Target, an acyl carrier protein from Bacteroidota: MSQTDIYYRIRRILSFNFNVEDHGNLYTASLNNQLGLSPMELNLLLYHIEQSFNIKLKDGLETEVSSLNQLVSYVSHEVNRKNLN

Starting antibody Fv: VH: QVQLQQSGPEDVKPGASVKISCKASGYSIDFYIENWNWVKQSPGKGLEWLAHIPVFPRTAYNPSLKSRATLTVDKSSSTVYLELRSLTSEDSSVYYCARSNGFVDTQQIDYWGQGTTVTVSS VL: DIVMTQTPSSLPVSLGDQASISCRSSQSLQDGTGNNYLEWYLQKPGQSPKLLIYKASNRYSGVPDRFSGSGSGTDFTLKISRVEAEDLGIYYCFQNFQYPETFGAGTKLELK

A model of the two together, with the target as the first chain:
């Protein structure tokens, strides 16, 4: 699964489940400042991603990611690790 | 298997409110992942998407109905509610609840309730 | 709002005919990965709608292979290779590309 595929799937989660406006290029957007996610909403986003991609993200990831492209990178590594097993 | 059971028909007067229930059974619901949709069907006008929950963090409404509609959930009974206020004869329709999963590449409306007929007449 | 235009509004057929239903969107339903967020639903008389096709061309579980979806961008087609009695009803296209999600007006598949 490409990083582009993962990015667009996460954008749809943001749009349909978090009502984040889906316009322009959001790839480098700050999760808090630009996308407006509270810390609790970021935790819920990570839960949505785990369920949507059927992966487990490490505990505490919410304190290590600040932008959408960082999140996409972590998700991409975990998705590709799962597929190689 | 997933089953959605809606409350029975409603006959009301203009200006009234209705609250339609939709109870899910057959599995353990994840109210943070699953989207619960309401769809209206007017005679001769087809289907109109009205709203979806997730209840948390953010509910989405069709802009044309947001000010008159409220979605709520009772997690303990696995029941979702649609309240419609200030009803007119144009609100006379069949109202469906329907589930879609939160998986965006498979976010399709796959389970539907039986429908609830609302009749608004003077 | 994205307007979904279905043609024809009514499609009279004989059993065994091929049927073809068109859906056109007022803007592209395709994302940057090439996925098209267009679904097809069938509502049989007296029943609730049922999902047939998602992402323009994928059959939902349990849907017979005589149903096929095609198209991309703004132009989409549902084909039924050999109409059976249980296929009669109203077909709706639906976009879940952006808010608010919208349905087409429907195409009634009915006997001649």
């Amino acid at each position: 699964m490409s990083q582009t595929d993962i990015y667009y799937r996460i954008r749809r989660i943001l749009s349909f489940n978090f009502n984040v406006e889906d316009h322009g290029n959001l790839y480098t957007a700050s999760l808090n400042n630009q996308l407006g996610l509270s810390p609790m909403e970021l935790n819920l986003l990570l839960y949505h991603i785990e369920q949507s991609f059927n992966i487990k993200l490490k505990d505490g990831l919410e304190t290590e990611v600040s932008s959408l492209n960082q999140l996409v990178s972590y998700v991409s590594h975990e998705v590709n690790r799962k597929n190689l097993n | 298997q997933v089953q959605l059971q809606q409350s029975g028909p409603e006959d009301v007067k203009p200006g009234a409110s209705v609250k339609i229930s939709c109870k899910a059974s057959g599995y353990s619901i994840d109210f943070y992942i699953e989207n619960w949709n309401w769809v209206k069907q007017s005679p001769g006008k087809g289907l109109e998407w009205l709203a979806h929950i997730p209840v948390f963090p953010r509910t989405a409404y069709n802009p044309s109905l947001k000010s008159r509609a409220t979605l709520t959930v009772d997690k303990s009974s696995s029941t979702v509610y649609l309240e419609l206020r200030s009803l007119t004869s144009e609100d006379s329709s069949v109202y469906y609840c329907a589930r879609s999963n939160g998986f965006v590449d498979t976010q399709q409306i796959d389970y539907w309730g039986q429908g609830t007929t609302v009749t608004v007449s003077s | 709002d994205i307007v979904m235009t279905q043609t024809p509004s009514s499609l009279p057929v004989s059993l065994g005919d091929q049927a073809s239903i068109s859906c056109r969107s007022s803007q592209s339903l395709q994302d940057g990965t090439g996925n098209n967020y267009l679904e097809w639903y069938l509502q049989k008389p007296g029943q609730s709608p049922k999902l047939l096709i998602y992402k323009a061309s994928n059959r939902y579980s349990g849907v017979p292979d005589r149903f096929s979806g095609s198209g991309s961008g703004t132009d989409f087609t549902l084909k039924i290779s050999r109409v059976e009695a249980e296929d009669l009803g109203i077909y709706y296209c639906f976009q879940n590309f952006q808010y608010p999600e919208t349905f087409g007006a429907g195409t009634k598949l009915e006997l001649k």

The site covered a largely helical surface: the charged D5, R9 and R12, the stretch from S15 to N19, the loop at G36, and the helix running through M40, E41, L44, Y47 and H48. Antibody residues are marked heavy or light, unmarked residues belong to the target, and numbering is sequential along each chain. All structures and binding effects here were inferred by computation, not observed in experiments.

## Variant 1: heavy D30Y

Heavy D30Y scored below the starting Fv, which remained the working design. In CDR-H1, the aspartate had rested against Y47 and hydrogen-bonded to it. The variant could not be placed reliably on the target, so losing that bond is only a possible explanation.

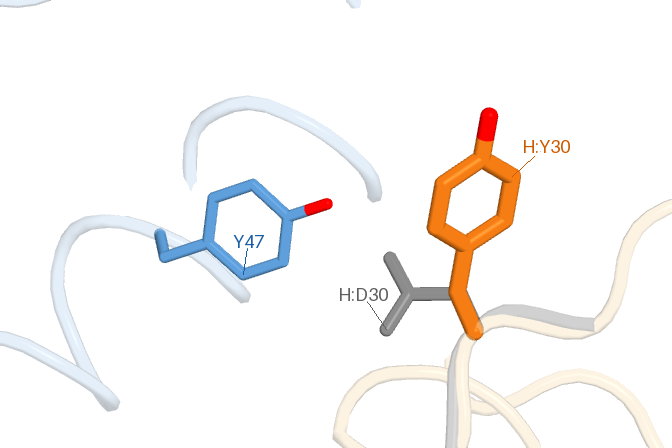
Heavy D30Y beside target Y47, laid onto the earlier pose, with the old side chain gray, the new one orange and the target blue. Only one of the repeated predictions is pictured each time, with dashes for its possible hydrogen bonds; the description keeps to bonds found in a majority of the models.

## Variant 2: light T33E

Light T33E scored above the working design and was kept. The CDR-L1 threonine had lain against T4, D5 and Y8, whereas glutamate touched M1 and D5 and formed a salt bridge with R9. That charge pair was the likely benefit, although CDR-H2 contacts also shifted.

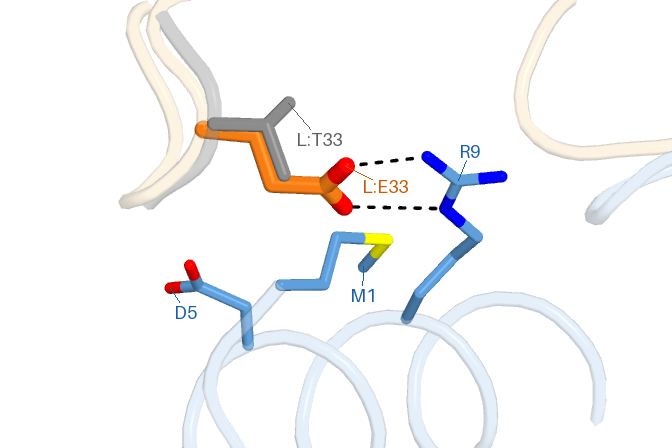
Light T33E with target M1, D5 and R9, the old binder laid onto the new pose.

## Variant 3: heavy G102K

With heavy G102K, the Fv scored far below the working design. The CDR-H3 glycine had made a backbone hydrogen bond to N17. Lysine found no stable partner, and heavy V55 lost its hold on N17 too. A charged group is costly to remove from water without a countercharge, which may have been the problem.

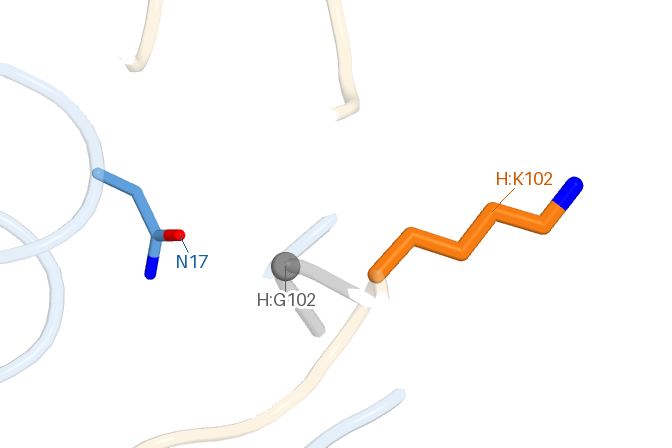
Heavy G102K next to target N17.

## Variant 4: heavy Y32L/R58S, light G32R

Heavy Y32L/R58S plus light G32R scored far below the working design. Heavy Y32 had contacted L44 and H48, and light G32 had only grazed D5. Heavy R58, in CDR-H2, had the most to lose: a salt bridge to E41 and hydrogen bonds to the F18 and G36 backbones. Serine seems too short to replace these, but with three mutations and no dependable pose, the cause stayed unresolved.

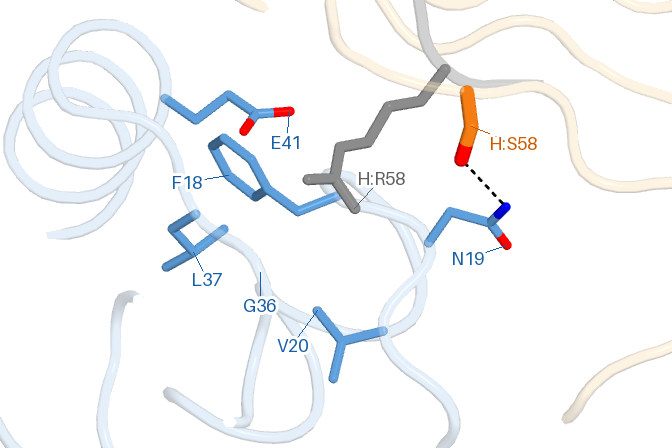
Heavy R58S among target F18, N19, G36 and E41.

## Variant 5: heavy P54N/F103L, light Y99R

Heavy P54N/F103L with light Y99R scored above the working design, and all three were carried forward. In CDR-L3, the tyrosine had only brushed F16, while arginine packed against it and hydrogen-bonded to N19 and the S15 backbone. Both heavy mutations loosened contacts, heavy N54 with N17 and heavy L103 with Y47, H48 and Q51, while heavy F56 gained packing on M40 and E41. The new bonds and packing may have outweighed the losses, but no mutation was tested alone.

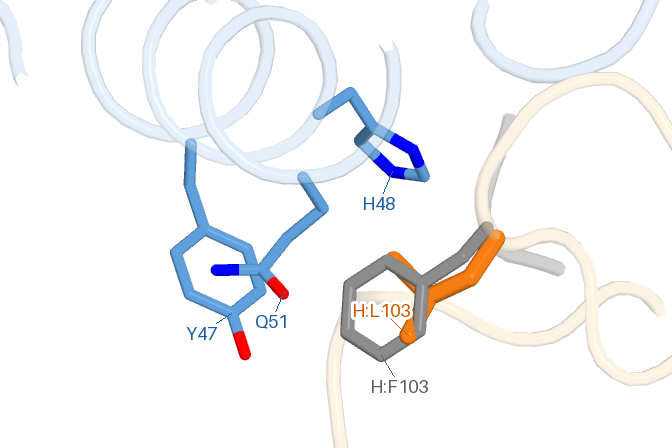
Heavy F103L facing target Y47, H48 and Q51.

## Variant 6: heavy T59L

Heavy T59L scored about level with the working design and was not kept. Threonine and leucine both just skimmed N19, so the extra hydrophobic surface in CDR-H2 apparently had little to cover.

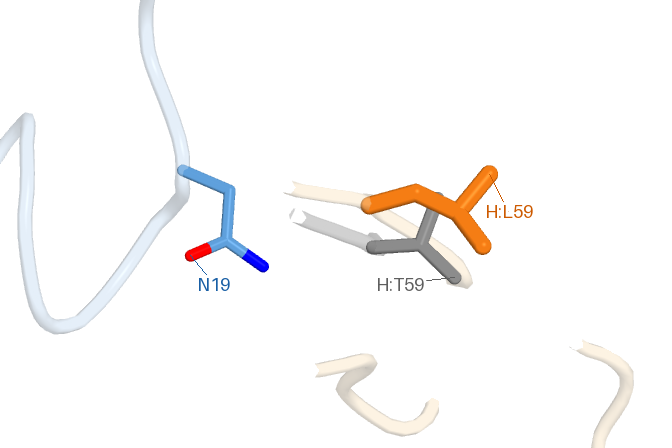
Heavy T59L near target N19.

## Variant 7: heavy R58K, light R99E

Pairing heavy R58K with light R99E put the score far below the working design. The lysine lay along N17, F18 and N19 and bonded to the S15 backbone, giving up arginine's links to E41 and G36. Light E99 kept only faint contact with S15 and F16, consistent with a carboxylate being unable to donate hydrogen bonds as arginine had. Either loss could have mattered.

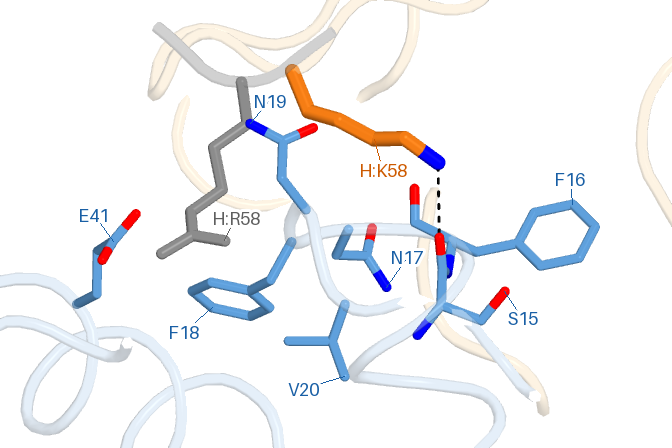
Heavy R58K with target S15 through V20 and E41.

## Variant 8: heavy G102I

Heavy G102I left the score about unchanged, so glycine stayed. Isoleucine traded the backbone bond to N17 for packing against N17 and H48. There was evidently room for a side chain, which suggests that lysine's trouble had been more than bulk.

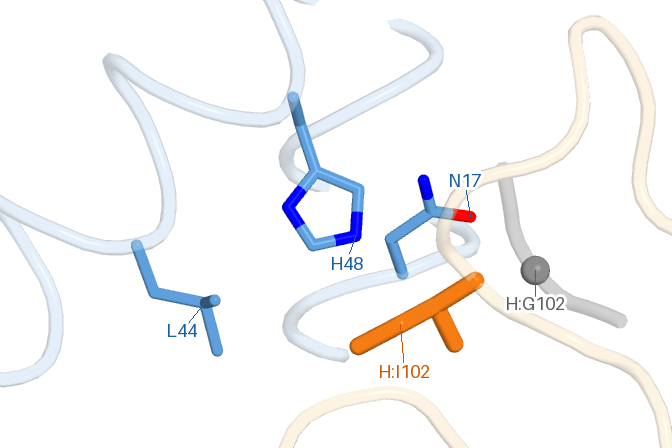
Heavy G102I with target N17, L44 and H48.

## Variant 9: heavy N54D/F56Y/R58K

The CDR-H2 triple heavy N54D/F56Y/R58K scored far below the working design. Heavy D54 lost the slight contact with N17, and heavy Y56 kept L44 but left M40 and E41. This time heavy K58 did bridge to E41, though without the hydrogen bonds to N19 and G36. Preserving the charge pair was not enough in this combination.

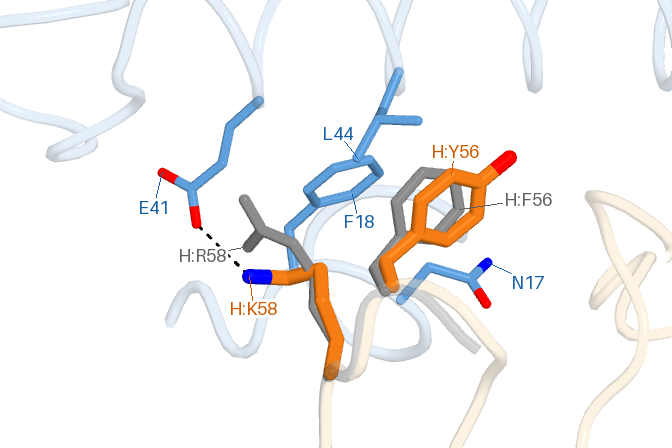
Heavy F56Y/R58K with target N17, F18, E41 and L44, the old binder laid onto the new pose.

## Variant 10: heavy Y32T/G102T

Heavy Y32T/G102T roughly tied with the working design and was set aside. Heavy Y32 had by then no steady contact, and its replacement reached L44. Heavy T102 leaned on N17 in place of glycine's backbone bond. The changes may have been minor or may have cancelled out.

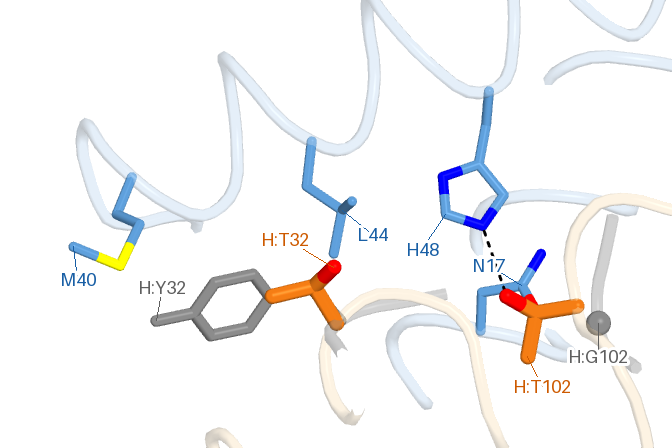
Heavy Y32T/G102T with target N17, M40, L44 and H48.

## Variant 11: heavy R58A

On its own, heavy R58A scored far below the working design. Arginine had packed along F18, N19 and E41, hydrogen-bonded to N19 and the G36 backbone, and paired with E41's charge. Alanine merely grazed N17. This isolated the arginine's importance, probably because its long chain and branched, charged tip could engage several parts of the site at once.

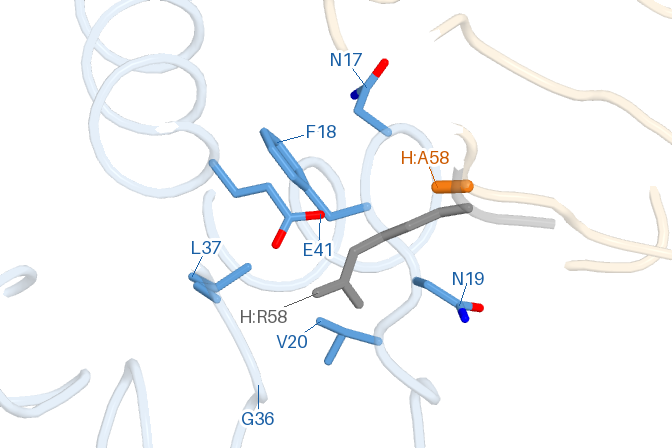
Heavy R58A amid target N17, F18, N19, G36 and E41.

## Variant 12: heavy V104N

Heavy V104N scored on a par with the working design and was not adopted. The CDR-H3 valine had marginal contact with Q51. Asparagine brushed Q51 and S52 without hydrogen-bonding to either, so its polarity seemed to add little.

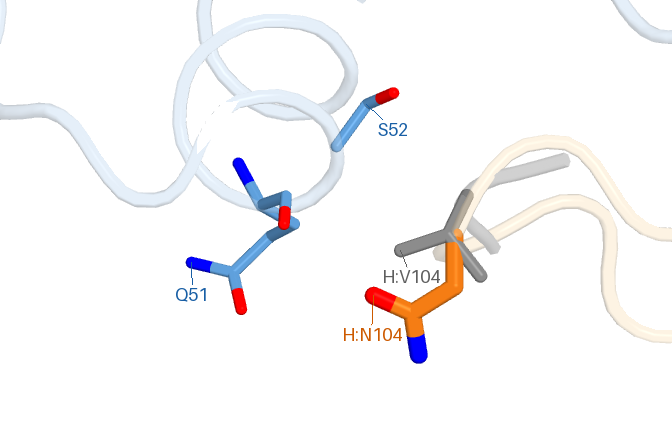
Heavy V104N beside target Q51 and S52.

## Variant 13: heavy Y32M/R58L

The score for heavy Y32M/R58L fell below the working design. Methionine gained packing on L44 and Y47 where tyrosine had none. Leucine still lay against F18 and E41, but the hydrogen bonds and salt bridge were gone. The drop was milder than with alanine, perhaps because of leucine's remaining packing, methionine's new contacts, or both.

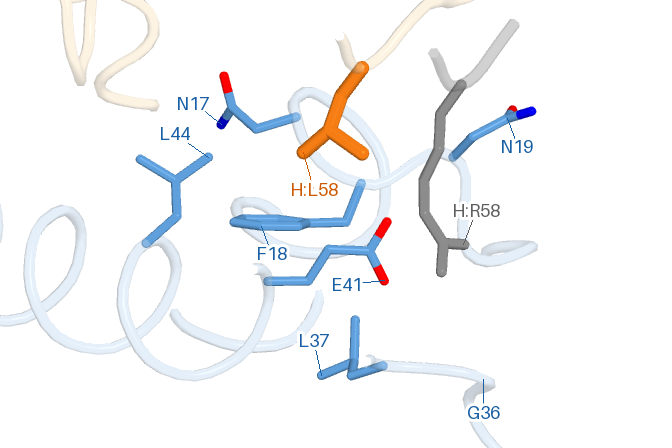
Heavy R58L with target F18, N19, G36, E41 and L44.

## Variant 14: heavy Q107R, light E33T

Heavy Q107R together with the reversion light E33T scored below the working design. In CDR-H3, arginine kept glutamine's contact with F16 but not its hydrogen bond to N17. Light T33 still touched M1 and D5, with a neutral hydrogen bond to R9 replacing the salt bridge. This agreed with variant 2, although the heavy mutation may have shared the blame.

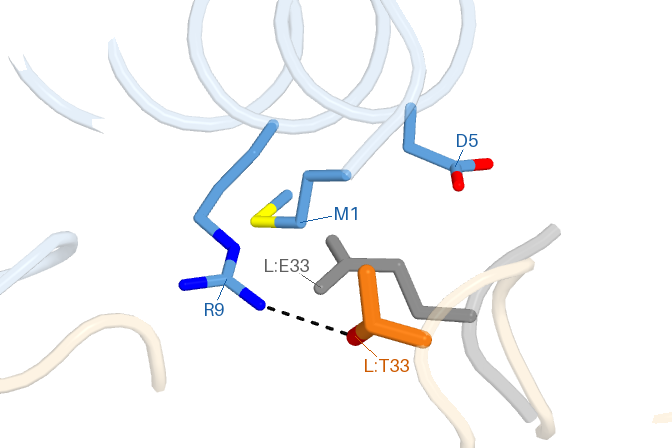
Light E33T with target M1, D5 and R9.

## Variant 15: heavy A60V/G102M

Heavy A60V/G102M scored above the working design and replaced it. In CDR-H2, valine packed against N19, which alanine had scarcely reached. Heavy M102 retained the backbone bond to N17, added one to H48 and settled against F18, while neighbouring heavy L103 also engaged H48. A flexible, uncharged side chain may have filled this space without costing the backbone bond, as the β-branched isoleucine and threonine had. The two mutations' contributions were not separated.

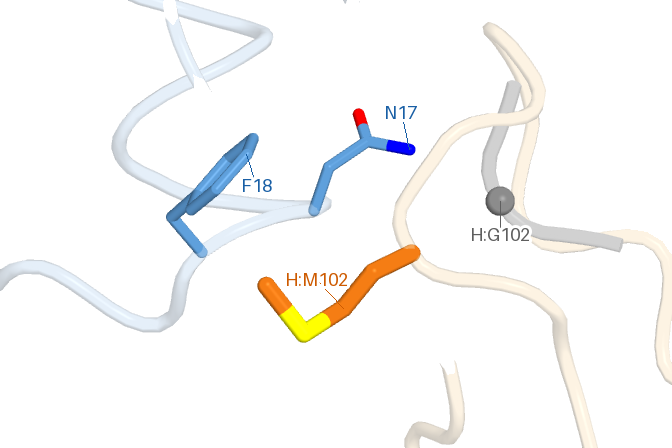
Heavy G102M next to target N17 and F18.

## Variant 16: heavy Q107N, light G32R

Heavy Q107N with light G32R scored about the same as the working design, which was retained. Asparagine turned a glancing contact with F16 into a hydrogen bond to its backbone. Where glycine had hardly met D5, light R32 formed a salt bridge with it and packed against T4 and Y8. Light E33 lost its packing on D5 and heavy D105 its packing on S52, but the contacts did not clearly explain the tie.

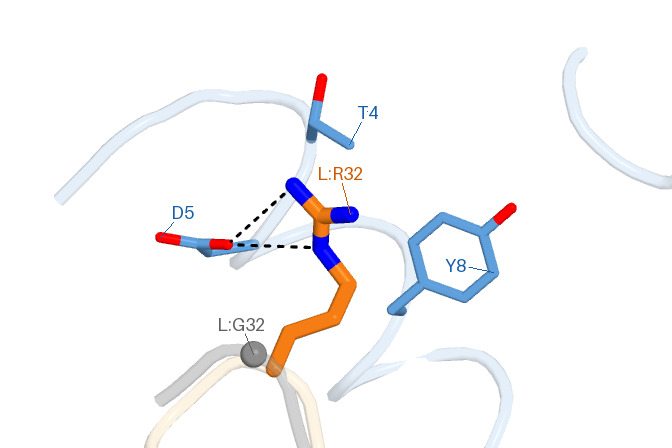
Light G32R with target T4, D5 and Y8.

## The final design

Variant 15 was the best overall and scored far above the starting Fv. It carried heavy P54N/A60V/G102M/F103L and light T33E/Y99R, and its interface was predicted with confidence.

Final sequence: VH: QVQLQQSGPEDVKPGASVKISCKASGYSIDFYIENWNWVKQSPGKGLEWLAHINVFPRTVYNPSLKSRATLTVDKSSSTVYLELRSLTSEDSSVYYCARSNMLVDTQQIDYWGQGTTVTVSS VL: DIVMTQTPSSLPVSLGDQASISCRSSQSLQDGEGNNYLEWYLQKPGQSPKLLIYKASNRYSGVPDRFSGSGSGTDFTLKISRVEAEDLGIYYCFQNFQRPETFGAGTKLELK

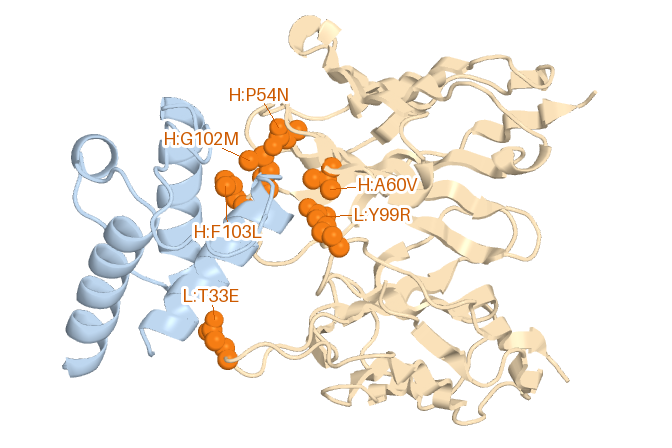
The whole final complex, with the target pale blue, the binder pale orange and the side chains that differ from the start as orange spheres.

## What this target wants

Most clearly, the predictions favored arginine at heavy 58, linking E41, N19 and the G36 backbone. They also favored glutamate at light 33, opposite R9. Both were supported by single mutations.

From combined mutations, they favored arginine at light 99 against S15 and F16, and uncharged packing residues at heavy 60 and 102, with valine on N19 and methionine on F18. Around these, heavy F56 covered M40, E41 and L44, and the CDR-H3 backbone hydrogen-bonded to N17 and H48. The mutations tried at heavy 59 and 104 made little difference.

The predictions argued against replacing heavy R58, since every variant lacking it scored lower, even those with lysine. They also disfavored lysine at heavy 102, tyrosine in place of heavy D30 and, less certainly, glutamate at light 99. Extra contacts alone did not ensure better predicted binding, so the favored approach was to add packing while preserving the salt bridges to E41 and R9.